Student: The target is a Methylobacterium MmcQ/YjbR family DNA-binding protein: MSRRTARSLPGVEERITAQGPAFRVGRKLLARLDQDGVSLLVGVCADEREMLIEAEPRTFSDTGCRQSHLRLRVHLAYVDERTLQRILWQSWRERAPKRLQQRSAGP

The starting design is a 90-residue minibinder: NPDEERIKIEVDPDGVPEGYKVTVTAVRKKDGLTDVDITVEDPNGRVVVELELRGDLKRVRMRVRGDASQEAIDMALQIANNIARYLRSQ

Folding the sequences together gives this model.
């Protein structure tokens, strides 16, 4: 589910990193499977990250790595599918080249 | 094999402690990756962990400085495990 959803985003490529399968748009990573095998790490702005963690702390957590672009940990067993799709689209909008966004309406 | 070349594997900085550098290289073969090398440098630029995967990624050789942090050692081992796992998930 998470890999298929991420791959459906316009201009997204899957790459294998040393830490696992990752999804890029342009030169930026938007998501990666966590080494725990049950979480997706997603890049979203700090405000959205804080809101999600406050609302559902069992589902969302902070990776704690200030050096990472991917600061939101999403527990895939608990996250609602529509919520995951919305988060991935937001991550995409924050990272995709402007030209690509102008051609894409989103889901 | 004439089409073999050593390539650098992308490392996401997520989970890499501040000041540390991780380098991962492998030999690209027609049917996958082999001969994986993982090197961890500490904030002083010293190589503190070297890890090699050989024998179709089943044999592990690891060299560790005596003052290497457990964090650096664990990171190298986790990367080795992920590479073996995800190479077969292609």
């Amino acid at each position: 589910m998470s890999r298929r959803t991420a791959r459906s985003l316009p201009g997204v490529e899957e790459r294998i990193t040393a830490q696992g399968p990752a999804f890029r748009v342009g030169r930026k990573l938007l998501a990666r499977l966590d080494q725990d095998g049950v979480s997706l790490l997603v890049g979203v702005c700090a405000d959205e990250r804080e809101m999600l963690i406050e609302a559902e702390p069992r589902t969302f957590s902070d990776t704690g790595c200030r050096q990472s672009h991917l600061r939101l940990r999403v527990h895939l067993a608990y996250v609602d599918e529509r919520t995951l799709q919305r988060i991935l689209w937001q991550s995409w909008r924050e990272r995709a080249p402007k030209r690509l966004q102008q051609r894409s309406a989103g889901p | 094999n004439p089409d073999e070349e050593r390539i650098k594997i992308e490392v996401d900085p997520d989970g890499v402690p501040e000041g540390y550098k991780v380098t991962v290289t492998a030999v690209r073969k027609k049917d996958g990756l082999t001969d994986v090398d993982i090197t961890v440098e500490d904030p002083n630029g010293r190589v503190v962990v070297e890890l090699e995967l050989r024998g179709d990624l089943k044999r592990v050789r690891m060299r560790v400085r005596g003052d290497a942090s457990q964090e650096a050692i664990d990171m190298a081992l986790q990367i080795a495990n992920n590479i073996a796992r995800y190479l077969r998930s292609q």

Where do they meet?

Tutor: The site includes the target's strand residues Ile16, Thr17, Pro21, Leu29 and Arg32, and loop residues such as Ala18, Gln19, Gln35 and Ser68. The binder, our current lead, contacts it through an early loop and helix 1. All structures and outcomes here are computed, plausible but untested by experiment.

Student: What does P13W+N82F+Q90Y do?

Tutor: Predicted binding is greatly reduced, and no reliable pose emerges. The binder's Pro13 and Gln90 have no steady contacts to lose, but its Asn82, in helix 1, hydrogen-bonds to the backbone of target Gln19, which phenylalanine's ring cannot do.

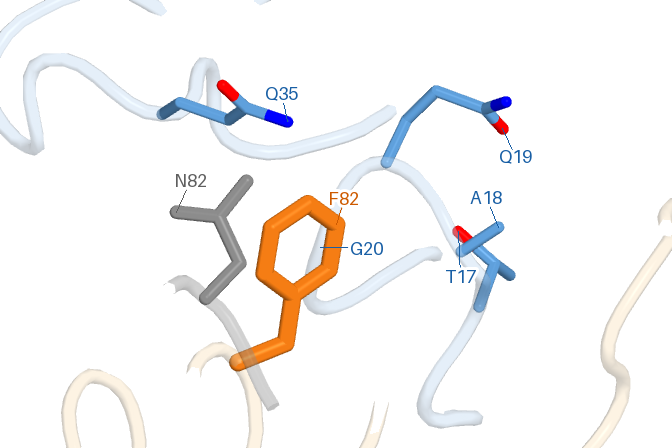
N82F near target Gln19 and Gln35, with the old side chain gray, the new orange and target residues blue. These views use one predicted model apiece and draw its polar contacts as dashes; the text goes by what most predictions agree on, which may be fewer bonds.

Student: And P17R+E18Q?

Tutor: Predicted binding is sharply reduced, leaving the placement uncertain. Both loop residues only graze target Gln67, so contacts explain little. Perhaps the added positive charge suits this arginine-rich target poorly.

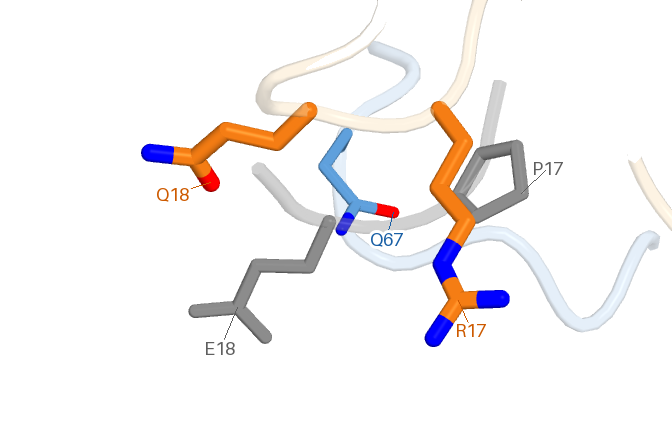
P17R and E18Q beside target Gln67.

Student: What about I9T+D14A+E18R?

Tutor: This variant has much reduced predicted binding and no dependable pose. Threonine offers less hydrophobic surface than Ile9, which rests on target Ala18, and alanine cannot make Asp14's hydrogen bond to target Ser68.

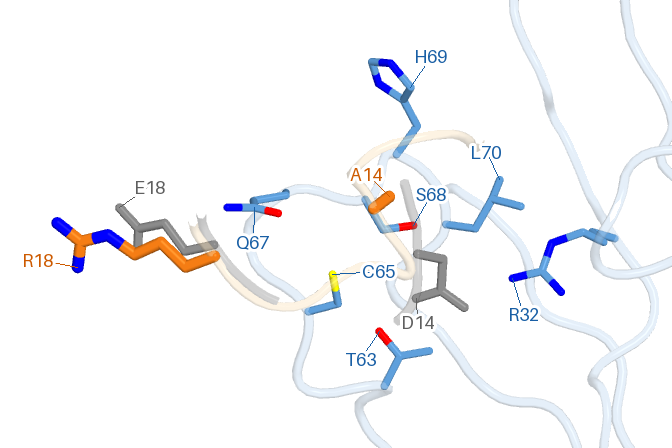
D14A and E18R, overlaid on the lead's pose, near target Arg32, Gln67 and Ser68.

Student: D12G+Q78L?

Tutor: Predicted binding is heavily reduced, with no clear docking. Glycine removes the carboxylate pairing binder Asp12 with target Arg32, and may loosen the backbone that bonds to target Gln19. Leucine also replaces Gln78, a polar helix residue lying against target Gln35.

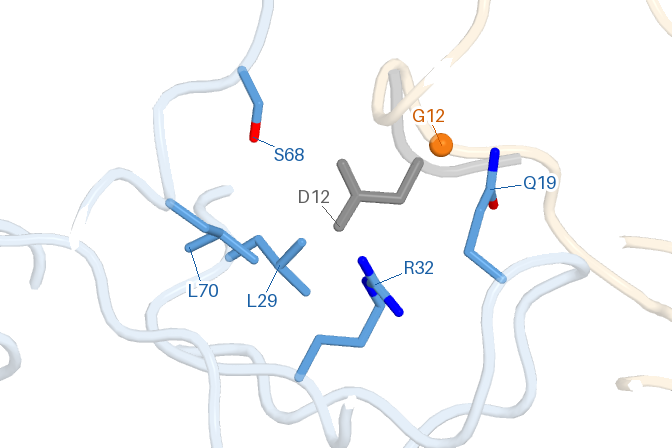
D12G near target Gln19 and Arg32.

Student: How does D12H+D14Y+N82W fare?

Tutor: Predicted binding is far reduced, and the pose is unresolved. Rings replace three small polar side chains that engage target Arg32, Ser68 and Gln19, respectively. Crowding or lost bonds could be responsible.

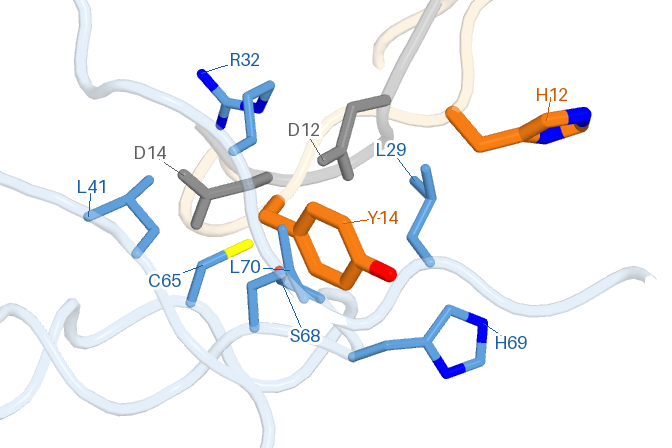
D12H and D14Y, superimposed on the lead's pose, near target Arg32 and Ser68.

Student: E10D+P17H+Q78S?

Tutor: There is a large reduction in predicted binding, without a trustworthy pose. Binder Glu10 lies against target Thr17, bonds backbone to backbone with Ala18 and forms a salt bridge with Arg24. Aspartate may be too short to cover that strand, though the other swaps could matter, including Ser78 facing target Gln35.

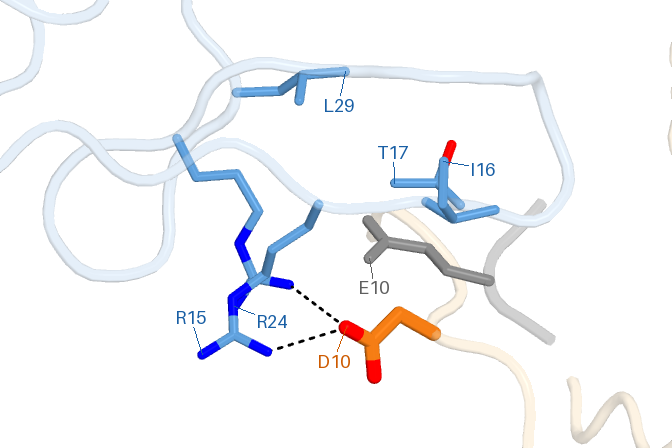
E10D near target Thr17, Arg24 and Leu29.

Student: What happens with V11I+I83L?

Tutor: Predicted binding is reduced, and the binder's position becomes doubtful. Both original residues just brush target Ala18, and both swaps are conservative, so the contacts give no explanation.

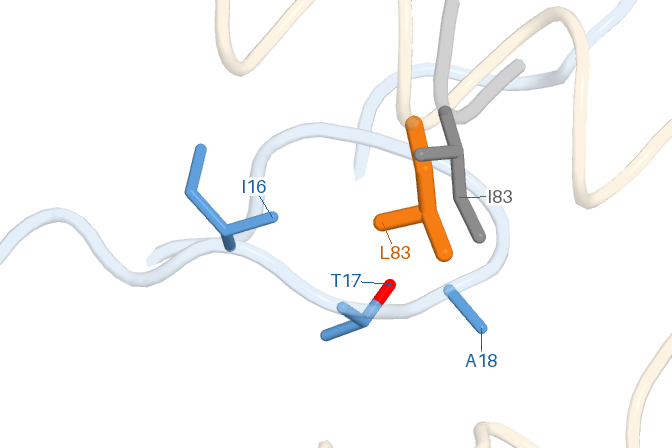
I83L near target Ile16, Thr17 and Ala18.

Student: D12F+D14E+N82Q?

Tutor: Predicted binding is strongly reduced, with no settled pose. Phenylalanine cannot reproduce Asp12's salt bridge to target Arg32. The other swaps lengthen side chains that hydrogen-bond to target Ser68 and Gln19, and their effects cannot be separated.

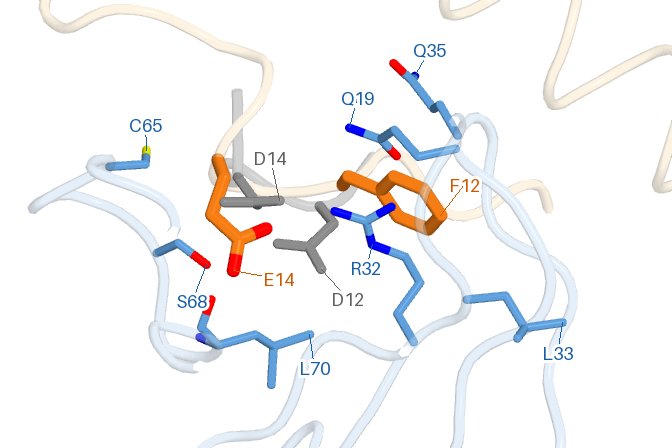
D12F and D14E, placed on the lead's pose, near target Gln19, Arg32 and Ser68.

Student: And E10K+E18L+G19Q?

Tutor: This gives greatly reduced predicted binding and no convincing complex. Lys10 puts a positive charge where glutamate pairs with target Arg24, so repulsion is plausible. The binder's Glu18 and Gly19 have little or no target contact.

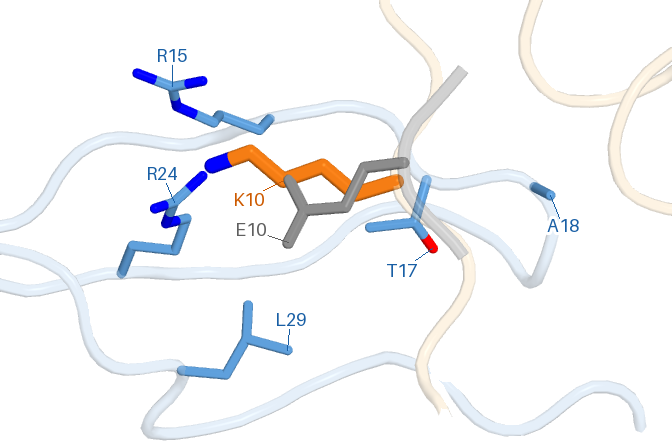
E10K, overlaid on the lead's pose, near target Thr17 and Arg24.

Student: D14E+I79V+Y86E?

Tutor: Predicted binding is reduced, and no firm pose appears. Position 14, beside target Ser68, grows longer, while position 79, lightly touching target Ala18, shrinks. Glutamate also replaces binder Tyr86, whose ring covers target Gly20 and Pro21, a nonpolar patch likely to disfavor charge.

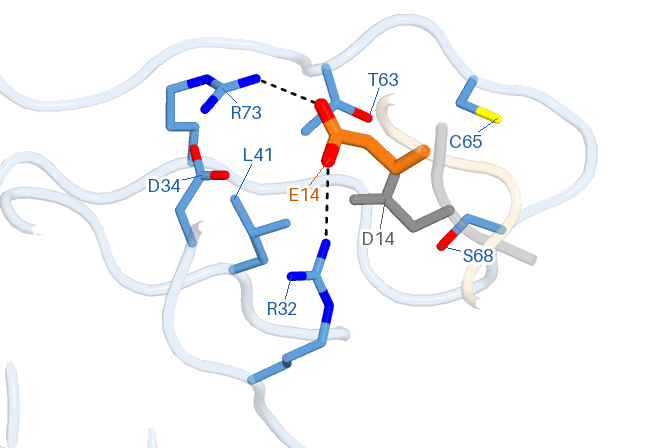
D14E near target Arg32, Ser68 and Arg73.

Student: What about D14E+Q78K?

Tutor: Predicted binding is improved, and this becomes the current lead. Binder Glu14 trades aspartate's Ser68 contact for salt bridges with target Arg32 and Arg73 and packing against Leu41, Thr63 and Cys65, despite the like charge of nearby Asp34. Binder Lys78 still meets target Gln35, and Glu10 now touches target Leu29.

Glutamate's extra reach probably helps, though it is not tested alone. The earlier variants containing it may suffer from their other swaps.

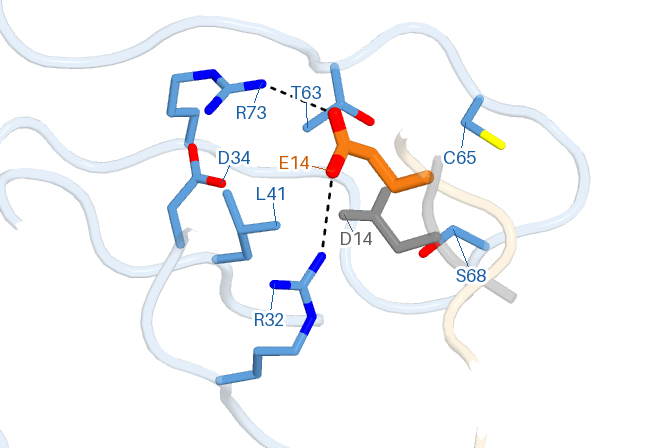
D14E among target Arg32, Asp34, Leu41, Thr63, Cys65 and Arg73.

Student: From there, E14Y+Y86V?

Tutor: Predicted binding is reduced. Binder Tyr14 keeps the packing and hydrogen-bonds to target Arg73, but loses both salt bridges. Val86 still touches target Ile16, but gives up tyrosine's contact with Pro21 and its hydrogen bond to the target's own Glu14. Either loss could matter.

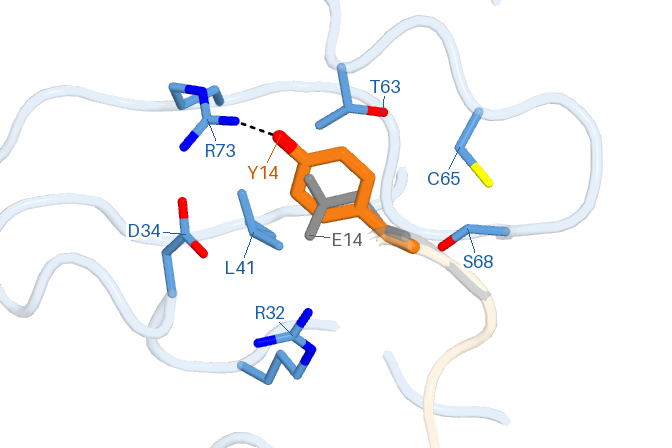
E14Y near target Arg32, Leu41 and Arg73.

Student: P13L+V24P+I79H?

Tutor: Predicted binding is markedly reduced, with the docking uncertain. In the lead, binder Pro13 rests on target Gln67 and Ile79 on target Ala18, whose methyl group may suit polar histidine poorly. Proline at 24 could also disrupt the binder's first strand.

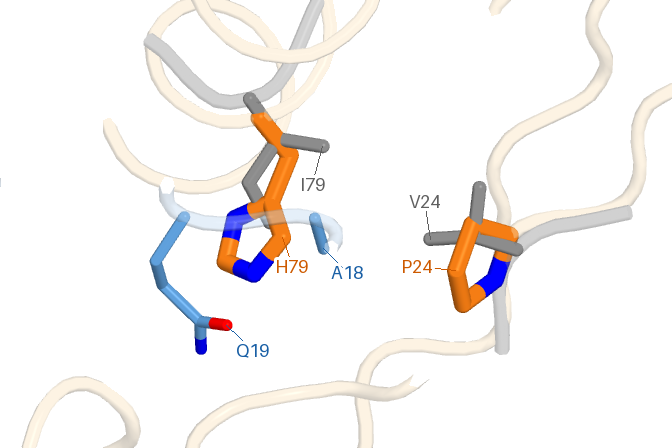
V24P and I79H, superimposed on the lead's pose, near target Ala18 and Gln19.

Student: V16T+I83S?

Tutor: The variant shows much reduced predicted binding and no credible pose. Binder Val16 hardly reaches target Gln19, while Ile83 sits against target Ala18. Making both polar may weaken the interface or the binder's own packing.

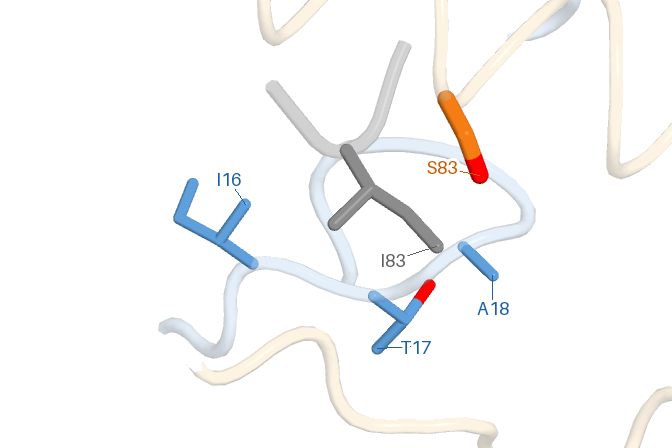
I83S near target Ile16, Thr17 and Ala18.

Student: R46K+K78Q+Y86V?

Tutor: Predicted binding is steeply reduced, and the pose is unreliable. Binder Arg46 has no steady contact, and position 78 reverts to glutamine beside target Gln35. Valine again removes the ring from target Pro21, but the previous Val86 variant holds a pose, so that alone seems an incomplete explanation.

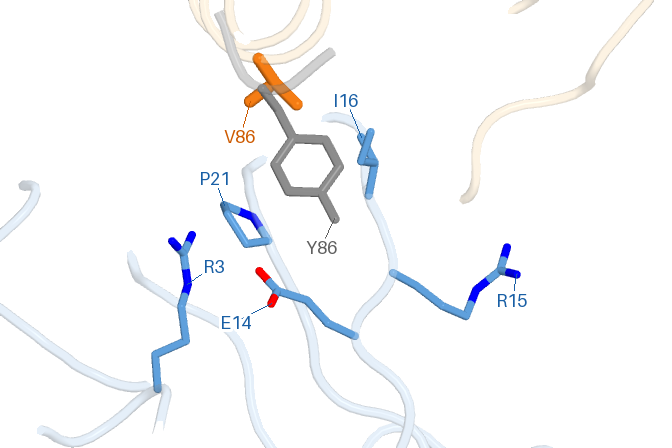
Y86V near target Glu14, Ile16 and Pro21.

Student: E10S+V11T+E14Q?

Tutor: Predicted binding is greatly reduced, with no definite placement. Serine offers less to target Leu29, threonine puts a hydroxyl where valine touches target Ala18, and neutral glutamine cannot form salt bridges with target Arg32 and Arg73. The costs may add up.

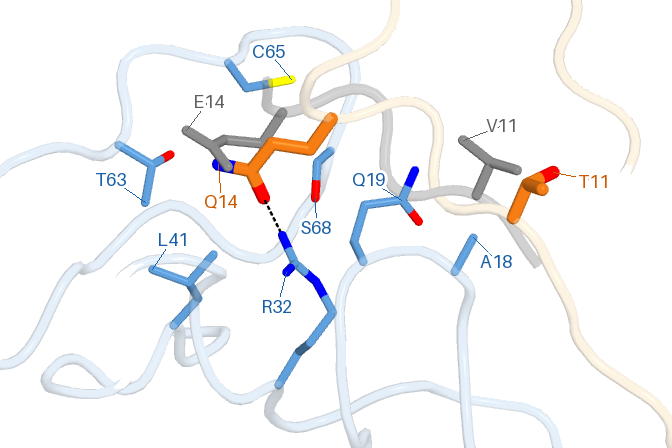
V11T and E14Q near target Ala18, Gln19 and Arg32.

Student: How about E10Y+V64A+I83L?

Tutor: Predicted binding is improved, making this the current lead. Binder Tyr10 keeps the backbone bond to target Ala18 and covers Thr17 as well as Leu29, so a broad side chain seems to serve here without a charge. Leu83 reaches target Ile16 in addition to Ala18, while Ala64 makes no steady contact. I83L also appears in a reduced variant, so its contribution is unclear.

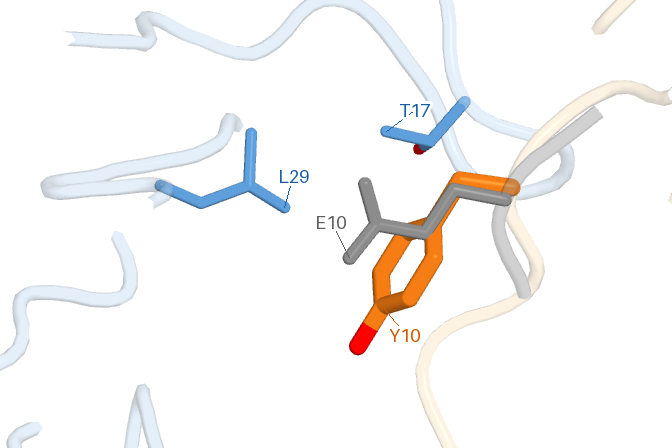
E10Y beside target Thr17 and Leu29.

Student: And T25N+L51I+L77K?

Tutor: Predicted binding is improved, and this takes over as the current lead. None of these positions, in two strands and helix 1, steadily touches the target before or after. Yet binder Asn82 gains hydrogen bonds to the backbone of target Thr17 and Ala18, while Lys78 and Leu83 lose their packing. The helix may shift a little, but the contacts do not reveal which swap matters.

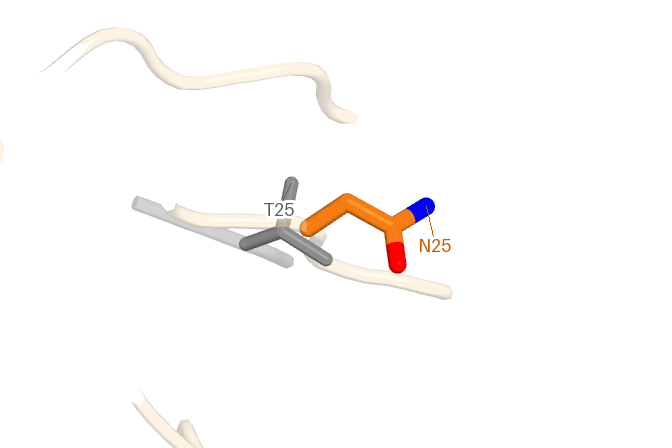
T25N, with no target residue close enough to be drawn.

Student: Which design is best overall?

Tutor: That last one, with a confident pose and predicted binding greatly improved over the start. It carries E10Y+D14E+T25N+L51I+V64A+L77K+Q78K+I83L: NPDEERIKIYVDPEGVPEGYKVTVNAVRKKDGLTDVDITVEDPNGRVVVEIELRGDLKRVRMRARGDASQEAIDMAKKIANNLARYLRSQ

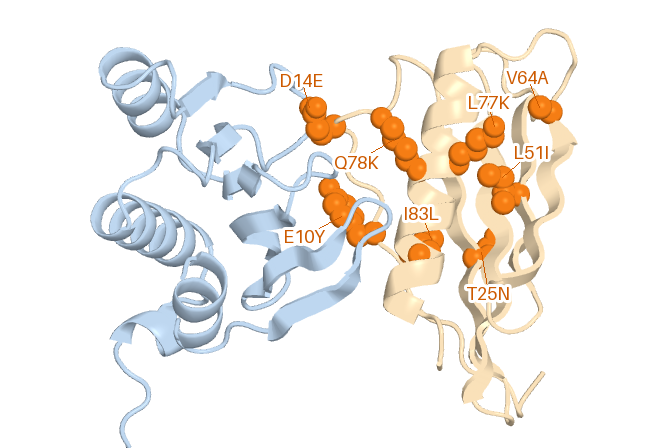
The final complex, with the target pale blue, the binder pale orange and side chains that differ from the start as orange spheres.

Student: So what does this target want?

Tutor: The predictions favor a binder that grips target Thr17, Ala18 and Gln19 with both loop and helix. Hydrophobic Ile9, Val11 and Ile79 cover Ala18, while Tyr10 bonds to its backbone and spreads over target Thr17 and Leu29. On the helix, they favor a small amide, Asn82, bonding to the target backbone, and an aromatic ring, Tyr86, on target Ile16 and Pro21.

They also favor acids in the loop. Binder Asp12 pairs with target Arg32, and, beyond Pro13 on target Gln67, the longer Glu14 reaches target Thr63 and Cys65, although its salt bridges are absent from the final model.

Since the swaps come in groups, the cautions are tentative: avoid removing those two acids, adding positive charge to the loop, enlarging Asn82, replacing Tyr86's ring, or making the hydrophobic residues around target Ala18 polar.